Mutating a nanobody against an acyl carrier protein

The starting design is a 123-residue nanobody (VHH) modelled against an acyl carrier protein from Pseudobdellovibrionaceae. Every structure and binding outcome here comes from prediction, and none is measured.

Target sequence: MNQYSTQVVDIVNNILHEKFEVPKDALVPTANLKEDLQLDSLDFVDMFILLEQETGKNPQNVDFMKIKNLGDIYQLVSELTVQETVN

Starting nanobody: QVQLVESGGGLVQAGGSLRLSCAASGFTAIRLAYGWYRQAPGKEREFVAAITAERGNAYYADSVKGRFTISRDNAKNTVYLQMNSLKPEDTAVYYCAVRALDYARGPRIYYYWGQGTQVTVSS

Numbering runs sequentially along each chain and follows no antibody scheme. The binder's CDR2 sits against a helical stretch of the target that carries Leu42, Asp43, Asp46, Ile49 and Leu50. Framework residues Tyr37 and Phe47 meet the target around Glu52, while CDR3 follows the target from Asn58 to Met65, pairing backbone to backbone with a short strand.

Mutations are always in the binder. Each trial is built on and compared with the reference, the best design so far.

Problem: Trial 1 makes N57V, Y59L and Y110N. I only have budget for variants predicted to improve binding. Does this one qualify?

Solution: It doesn't; predicted binding goes down sharply. In the reference, CDR2's Asn57 and Tyr59 hydrogen-bond to target Asp46, and Tyr59 also covers target Ile49 and Leu50. Tyr110 in CDR3 only grazes the target. Valine and leucine side chains cannot form hydrogen bonds, which may matter, but the variant has no reliable placement to inspect.

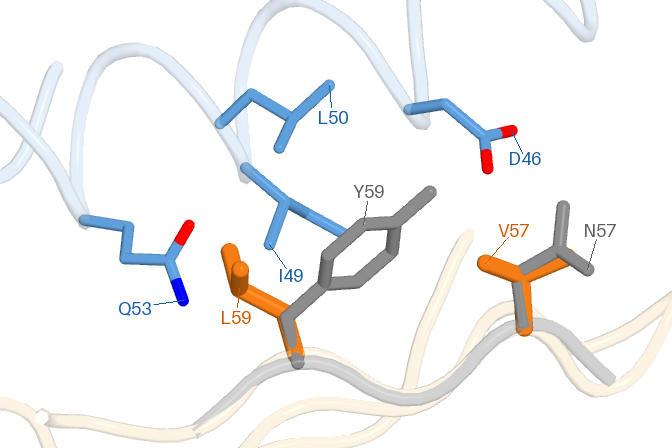
Y59L and N57V overlaid on the reference pose near target Asp46, Ile49 and Leu50, with old side chains gray, new ones orange and target residues blue. The close-ups each come from a single predicted structure, whose polar contacts are dashed; a bond that most other predictions lack is treated as absent in the text.

Problem: Would the trial 2 variant, E54V with R108Y, be expected to bind more weakly than the reference, or more strongly?

Solution: More weakly, most likely. Binder Glu54 rests against target Leu42, and CDR3's Arg108 forms a salt bridge with target Asp63. Tyrosine lacks the charge for that bridge, a plausible cost, though the new pose is too uncertain to confirm it.

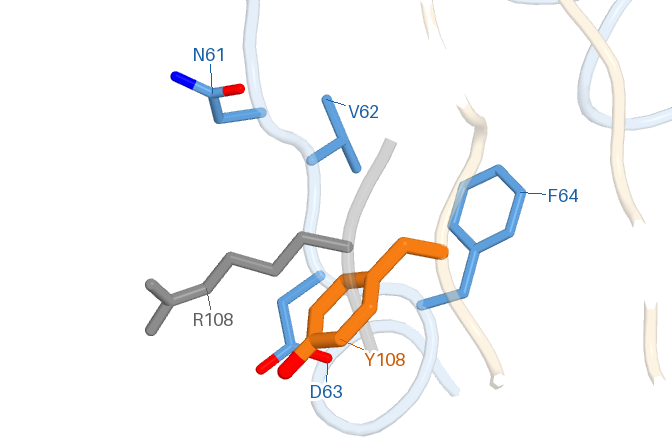
R108Y beside target Asn61, Val62, Asp63 and Phe64.

Problem: In trial 3, do L101P, R108K and Y111F weaken or strengthen predicted binding?

Solution: Neither; it holds steady, and the reference stays. The contacts shift considerably, however. Binder position 101 loses target Phe64, Lys108 pairs with target Glu21 instead of Asp63, and Phe111 meets target Leu42 instead of Asn58 and Gln60. This suggests a different docking arrangement, so it says little about whether these mutations suit the original site.

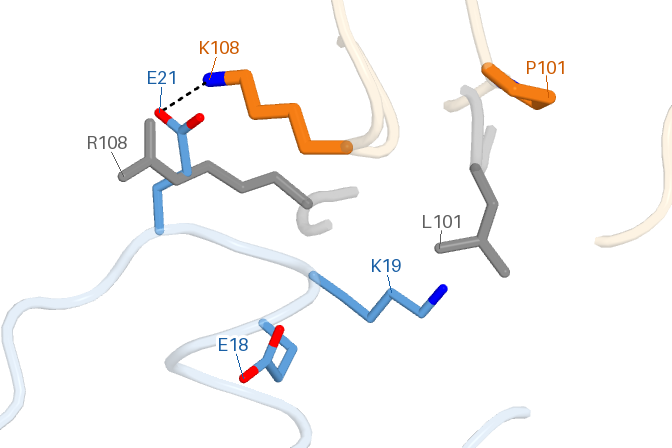
R108K and L101P near target Glu18, Lys19 and Glu21, with the old binder overlaid on the new pose.

Problem: Trial 4 brings R55Q, L101E and Y110F. If only predicted gains earn a place in my budget, does it qualify?

Solution: It doesn't; computed binding falls steeply. CDR2's Arg55 bridges to target Asp40 and Asp43, which neutral glutamine cannot do. L101E puts a charge where leucine touches the target's hydrophobic Phe64. Either could hurt, and the model settles on no dependable pose.

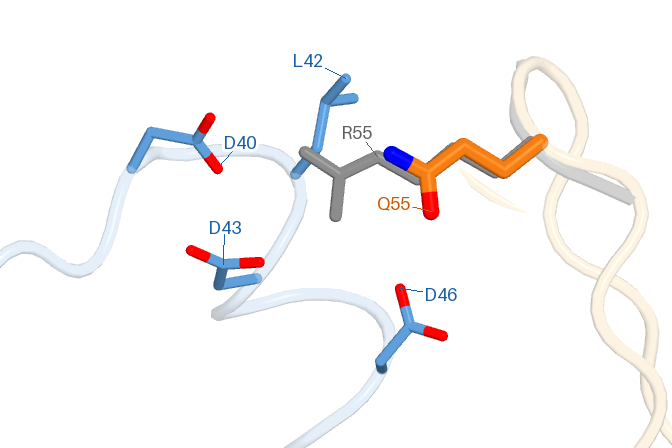
R55Q overlaid on the reference pose near target Asp40, Leu42 and Asp43.

Problem: With A33R, E54N and R55H, would the trial 5 variant be predicted to bind more weakly or more strongly?

Solution: Much more weakly, most likely. Histidine is shorter than the binder's Arg55 and usually uncharged, so it probably serves target Asp40 and Asp43 poorly. The other mutations alter Glu54, beside target Leu42, and enlarge CDR1's Ala33, near target Val45 and Ile49. The resulting complex is uncertain.

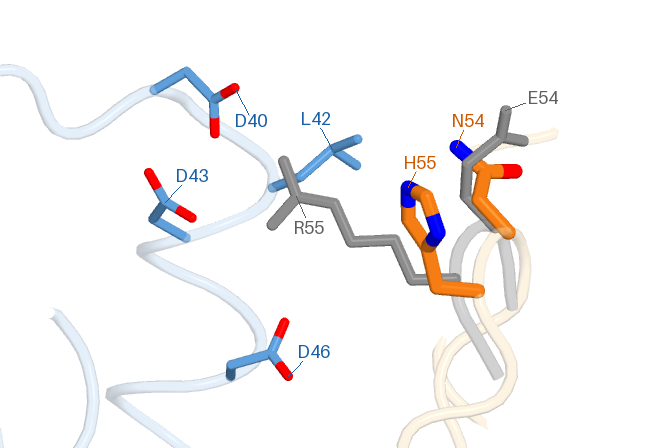
R55H and E54N overlaid on the reference pose near target Asp40, Leu42 and Asp43.

Problem: Do trial 6's R55I, R108I and Y111G weaken or strengthen modelled binding?

Solution: They weaken it greatly. Isoleucines replace the arginines that pair with target Asp40, Asp43 and Asp63, and glycine removes the ring lying against target Asn58 and Gln60. Losing support in both CDR2 and CDR3 may be why no convincing pose emerges.

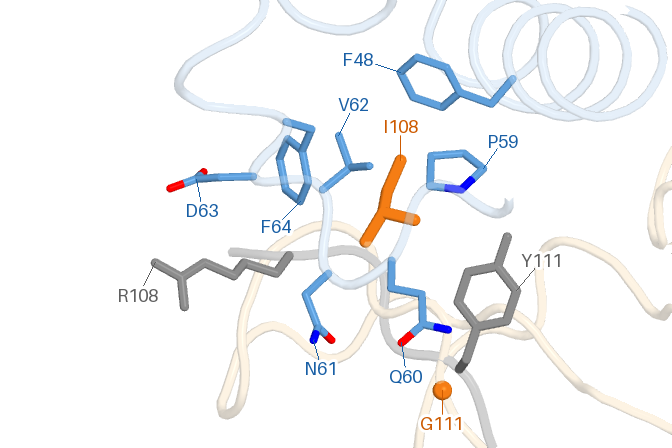
R108I and Y111G overlaid on the reference pose along target Pro59 to Phe64.

Problem: Trial 7 pairs L32F with Y59L. Does it qualify for a budget reserved for predicted improvements?

Solution: It doesn't; expected binding drops a long way. CDR1's Leu32 touches target Val45, where phenylalanine may be too bulky. Leucine at binder position 59 again removes the ring spread over target Asp46, Ile49 and Leu50. The pose is unreliable, and neither mutation is tested alone.

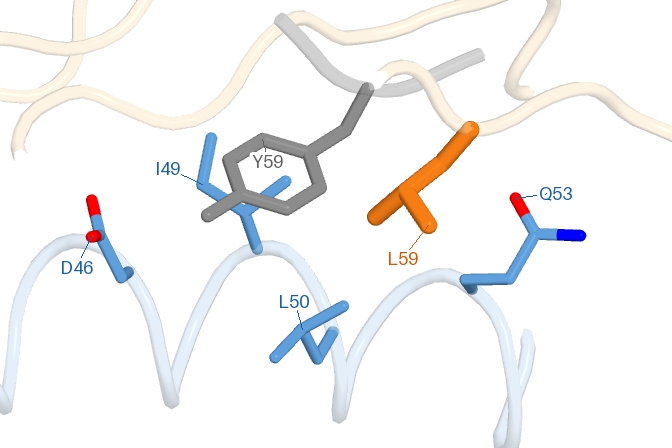
Y59L beside target Asp46, Ile49, Leu50 and Gln53.

Problem: Would the trial 8 variant, R99M with I109W, be expected to bind more weakly or more strongly?

Solution: Much more strongly, most likely, and it becomes the reference. In CDR3, Ile109's side chain lies against target Phe48. Trp109 keeps that contact and the backbone hydrogen bonds to target Asn61 and Val62, while reaching target Val45, Pro59 and Phe64. The large ring appears to fill a hydrophobic hollow.

Met99 gives up arginine's salt bridge with target Glu52 and only brushes that residue. Elsewhere, binder Thr52 gains contact with target Val45, and binder Arg108 and Tyr110 hydrogen-bond to target Asn61. Tryptophan offers the clearer explanation, but the gain belongs to the pair.

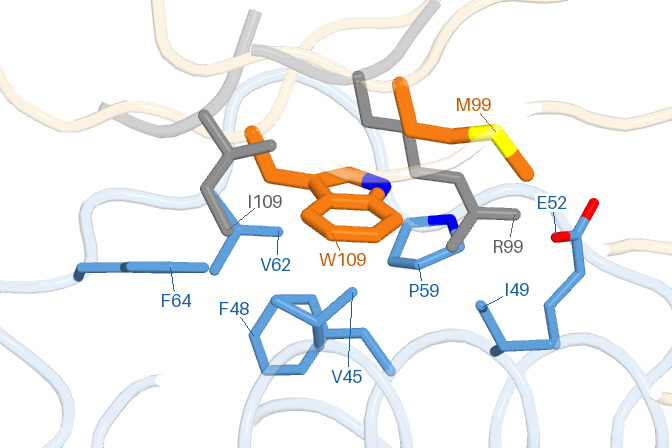
I109W and R99M among target Val45, Phe48, Glu52, Pro59 and Phe64.

Problem: In trial 9, do A33R and R105S weaken or strengthen predicted binding?

Solution: They weaken it severely, leaving no trustworthy pose. Binder Arg105 has no lasting target contact to lose. Ala33 sits just off target Val45 and Ile49, so a long, charged arginine may crowd that nonpolar surface, a reading that also fits trial 5.

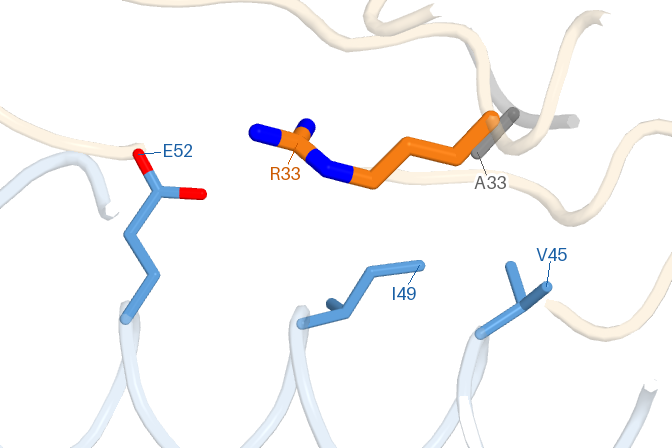
A33R overlaid on the reference pose near target Val45, Ile49 and Glu52.

Problem: Trial 10 carries L32V, Y110W and Y111A. I can only fund predicted gains, so does it qualify?

Solution: It doesn't; modelled binding goes far down. Binder Tyr111 hydrogen-bonds to target Glu52 and lies along the Asn58 to Gln60 loop, all of which alanine loses. Trp110 bonds to target Glu52 instead of Asn61, while Val32 still touches target Val45. Binder Arg105 gains contacts, but Phe47, Thr52 and Leu101 lose hydrophobic ones, suggesting a wider rearrangement.

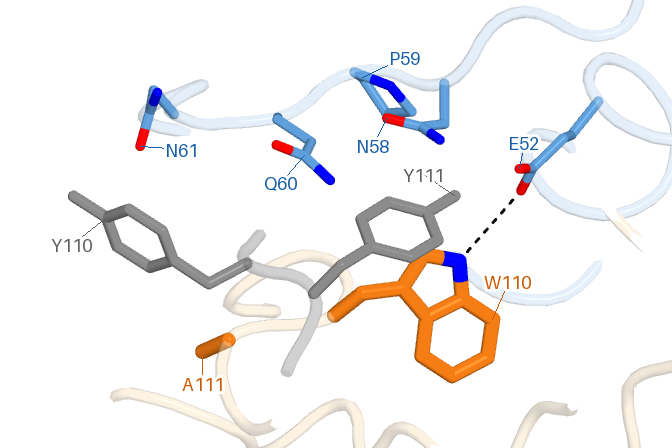
Y111A and Y110W beside target Glu52 and Asn58 to Asn61.

Problem: Would trial 11, with R105W, R108Y and Y111R, be predicted to bind more weakly or more strongly?

Solution: More weakly, most likely. Tyr108 still touches target Asp63, but lacks arginine's salt bridge and its hydrogen bonds to target Asn61. Arg111 hydrogen-bonds to target Asn58 while giving up Glu52, Pro59 and Gln60. Binder position 105 stays clear of the target, so the thinner contacts at 108 and 111 are the likelier causes.

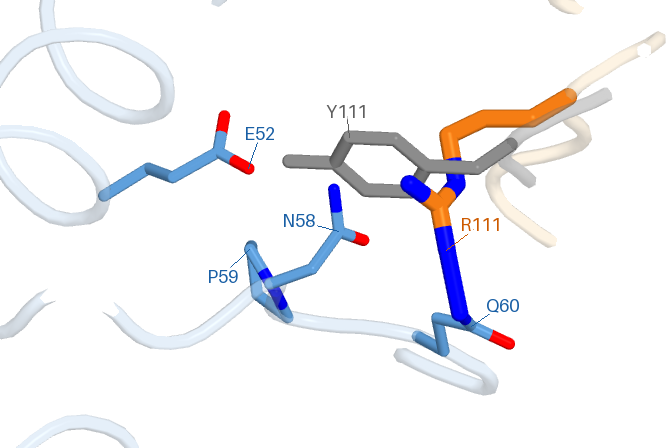
Y111R beside target Glu52, Asn58, Pro59 and Gln60.

Problem: Do trial 12's Y59F, P107S and Y110M weaken or strengthen computed binding?

Solution: They strengthen it, and all are carried into the new reference. Phe59 loses the hydrogen bond to target Asp46 but still covers Asp46, Ile49 and Leu50. Given the earlier leucine variants, the ring seems to matter more than the hydroxyl. Ser107 retains proline's backbone bond to target Phe64 and adds a hydrogen bond to target Asp63. Met110 trades its bond to target Asn61 for packing along Gln60 and Asn61. Their separate shares are unknown.

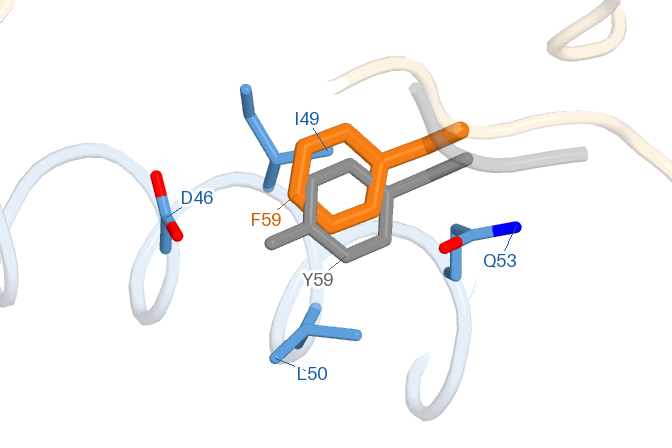
Y59F beside target Asp46, Ile49, Leu50 and Gln53.

Problem: Trial 13 makes S107H and R108Q. Does it qualify if I pay only for predicted improvements?

Solution: It doesn't; predicted binding goes down. His107 keeps the backbone bond to target Phe64 and the contact with Met65, but loses serine's hydrogen bond to target Asp63. Gln108 loses the salt bridge to that same aspartate and the bond to target Asn61's backbone. Leaving the acid without these partners probably contributes.

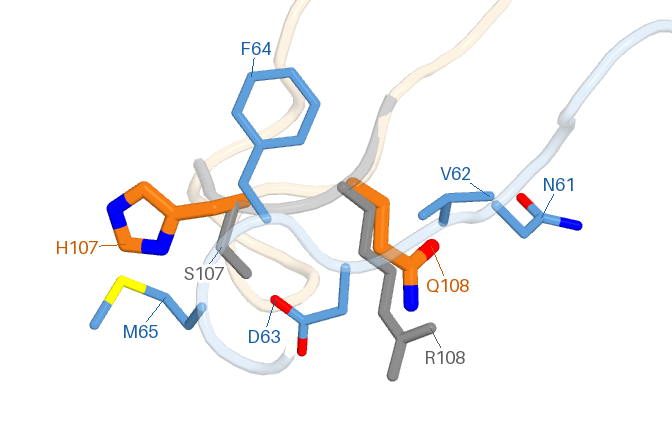
R108Q and S107H along target Asn61 to Met65.

Problem: Would the trial 14 variant, with R55G, S107M and R108W, be expected to bind more weakly or more strongly?

Solution: Far more weakly, most likely. Met107 and Trp108 stay against the target but drop the hydrogen bond and salt bridge to its Asp63. Gly55 also gives up target Asp40, Asp43 and Leu42. Hydrophobic bulk appears to be a poor substitute for charge pairing here.

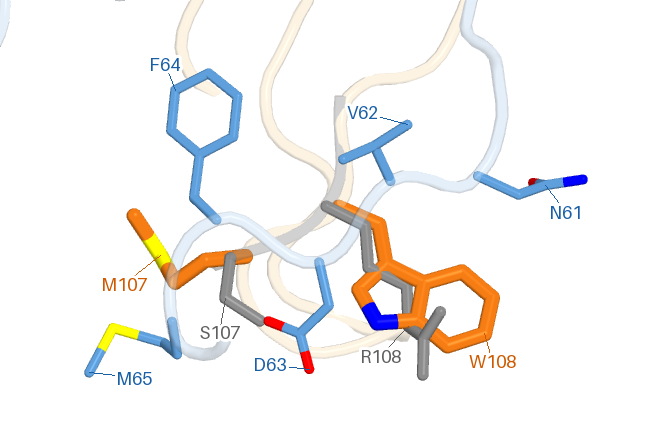
R108W and S107M along target Asn61 to Met65.

Problem: In trial 15, do R31I, Y103R and A104P weaken or strengthen predicted binding?

Solution: They strengthen it, making this the reference. None of these binder positions, 31 in CDR1 or 103 and 104 in CDR3, holds a consistent target contact in either design. The only new feature is binder Arg108 nearing the like-charged target Lys66, so contacts do not explain the gain. Proline might stiffen CDR3, but that is conjecture.

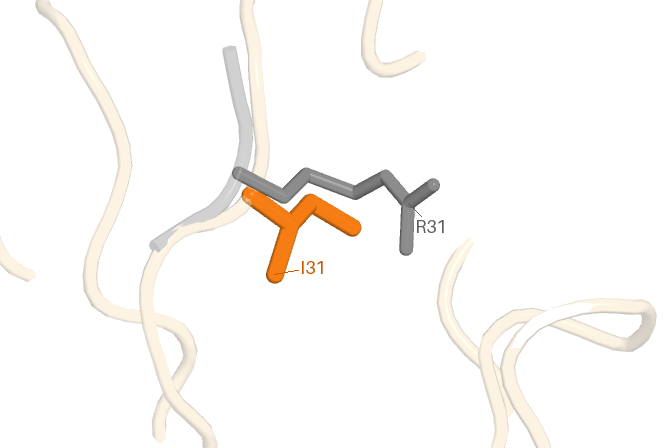
R31I, with no target residue near enough to be drawn.

Problem: Trial 16 combines T52I and R108H. Does it qualify for my budget as a predicted improvement?

Solution: It doesn't; computed binding falls heavily. Histidine might ease repulsion from target Lys66, but is unlikely to reproduce Arg108's salt bridge with target Asp63. Isoleucine adds bulk where CDR2's Thr52 meets target Val45. The pose is too doubtful to show either effect.

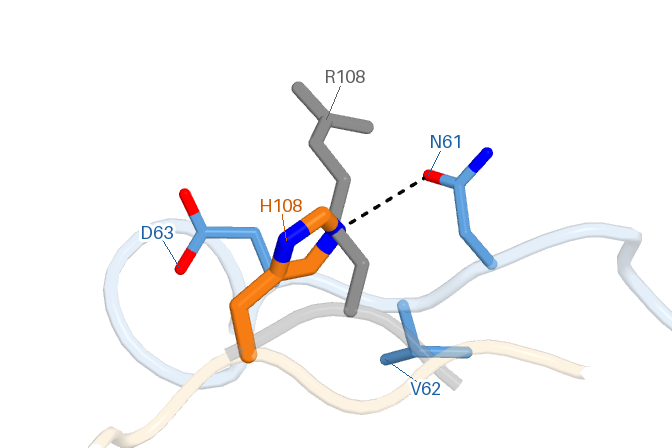
R108H beside target Asn61, Val62 and Asp63.

Problem: With T52Y, R55G and Y111F, would the trial 17 variant be predicted to bind more weakly or more strongly?

Solution: Much more weakly, most likely. Tyr52 brings a large ring to the contact with target Val45, Gly55 cannot bridge to target Asp40 and Asp43, and Phe111 lacks the hydroxyl to bond with target Glu52. Each is a possible cost, and no credible placement emerges.

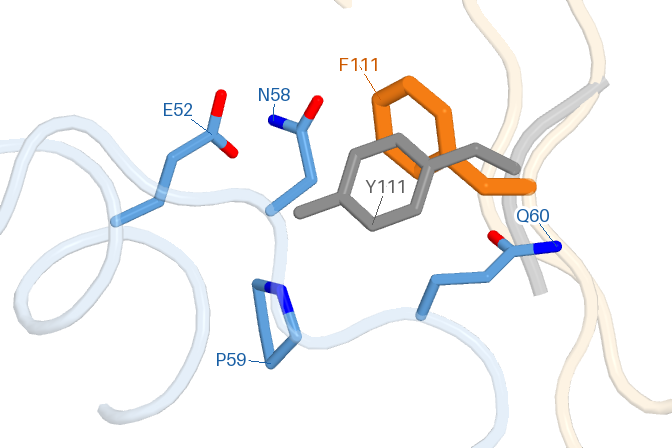
Y111F overlaid on the reference pose near target Glu52, Asn58, Pro59 and Gln60.

Problem: Do trial 18's L32G, F59Q and Y111W weaken or strengthen modelled binding?

Solution: They weaken it greatly. Glycine removes the side chain touching target Val45 and Phe64, and glutamine replaces the ring over target Ile49 and Leu50. Tryptophan may not fit tyrosine's place between target Glu52 and the adjoining loop. The variant's own contacts cannot be read with confidence.

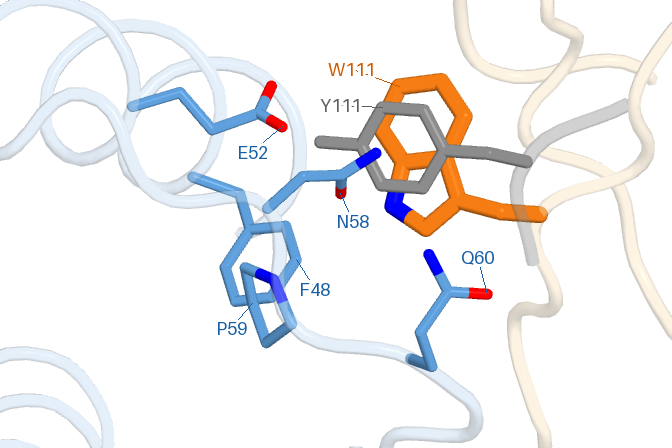
Y111W beside target Phe48, Glu52, Asn58, Pro59 and Gln60.

The best design overall comes from trial 15 and carries R31I, Y59F, R99M, Y103R, A104P, P107S, I109W and Y110M. It is predicted to bind far better than the start, through a confidently modelled interface.

Final nanobody: QVQLVESGGGLVQAGGSLRLSCAASGFTAIILAYGWYRQAPGKEREFVAAITAERGNAFYADSVKGRFTISRDNAKNTVYLQMNSLKPEDTAVYYCAVMALDRPRGSRWMYYWGQGTQVTVSS

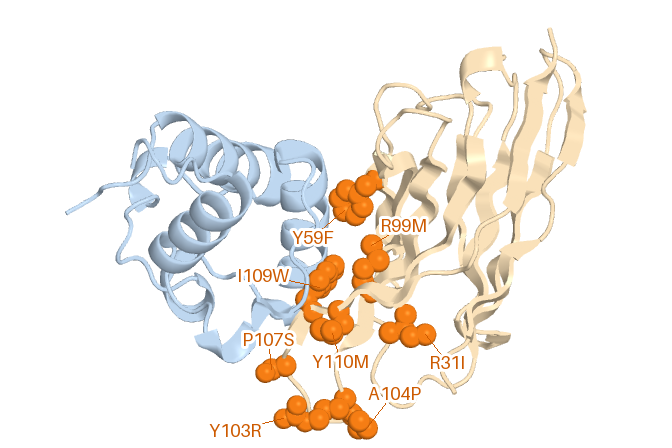
The final complex, with the target pale blue, the binder pale orange and side chains that differ from the start as orange spheres.

What does this target want from a binder? Since mutations always come in groups, the answer is an inference. The predictions favor a hydrophobic center, with Trp109 among target Val45, Phe48, Ile49, Pro59 and Phe64, supported by the binder's Leu32 and Leu101. They favor an aromatic ring at binder position 59, over target Ile49 and Leu50, and backbone pairing between CDR3 and the target strand.

Around that center, they favor partners for the target's acids: Arg55 for Asp40 and Asp43, Asn57 for Asp46, Ser107 and Arg108 for Asp63, and Tyr37 and Tyr111 for Glu52. Not every polar contact is needed, since Arg99's salt bridge and Tyr59's hydrogen bond both disappear in variants predicted to improve.

The predictions argue against neutral replacements for binder Arg55 or Arg108, against removing the rings at binder positions 59 and 111, and against bulkier side chains at binder positions 33 and 52, close to target Val45.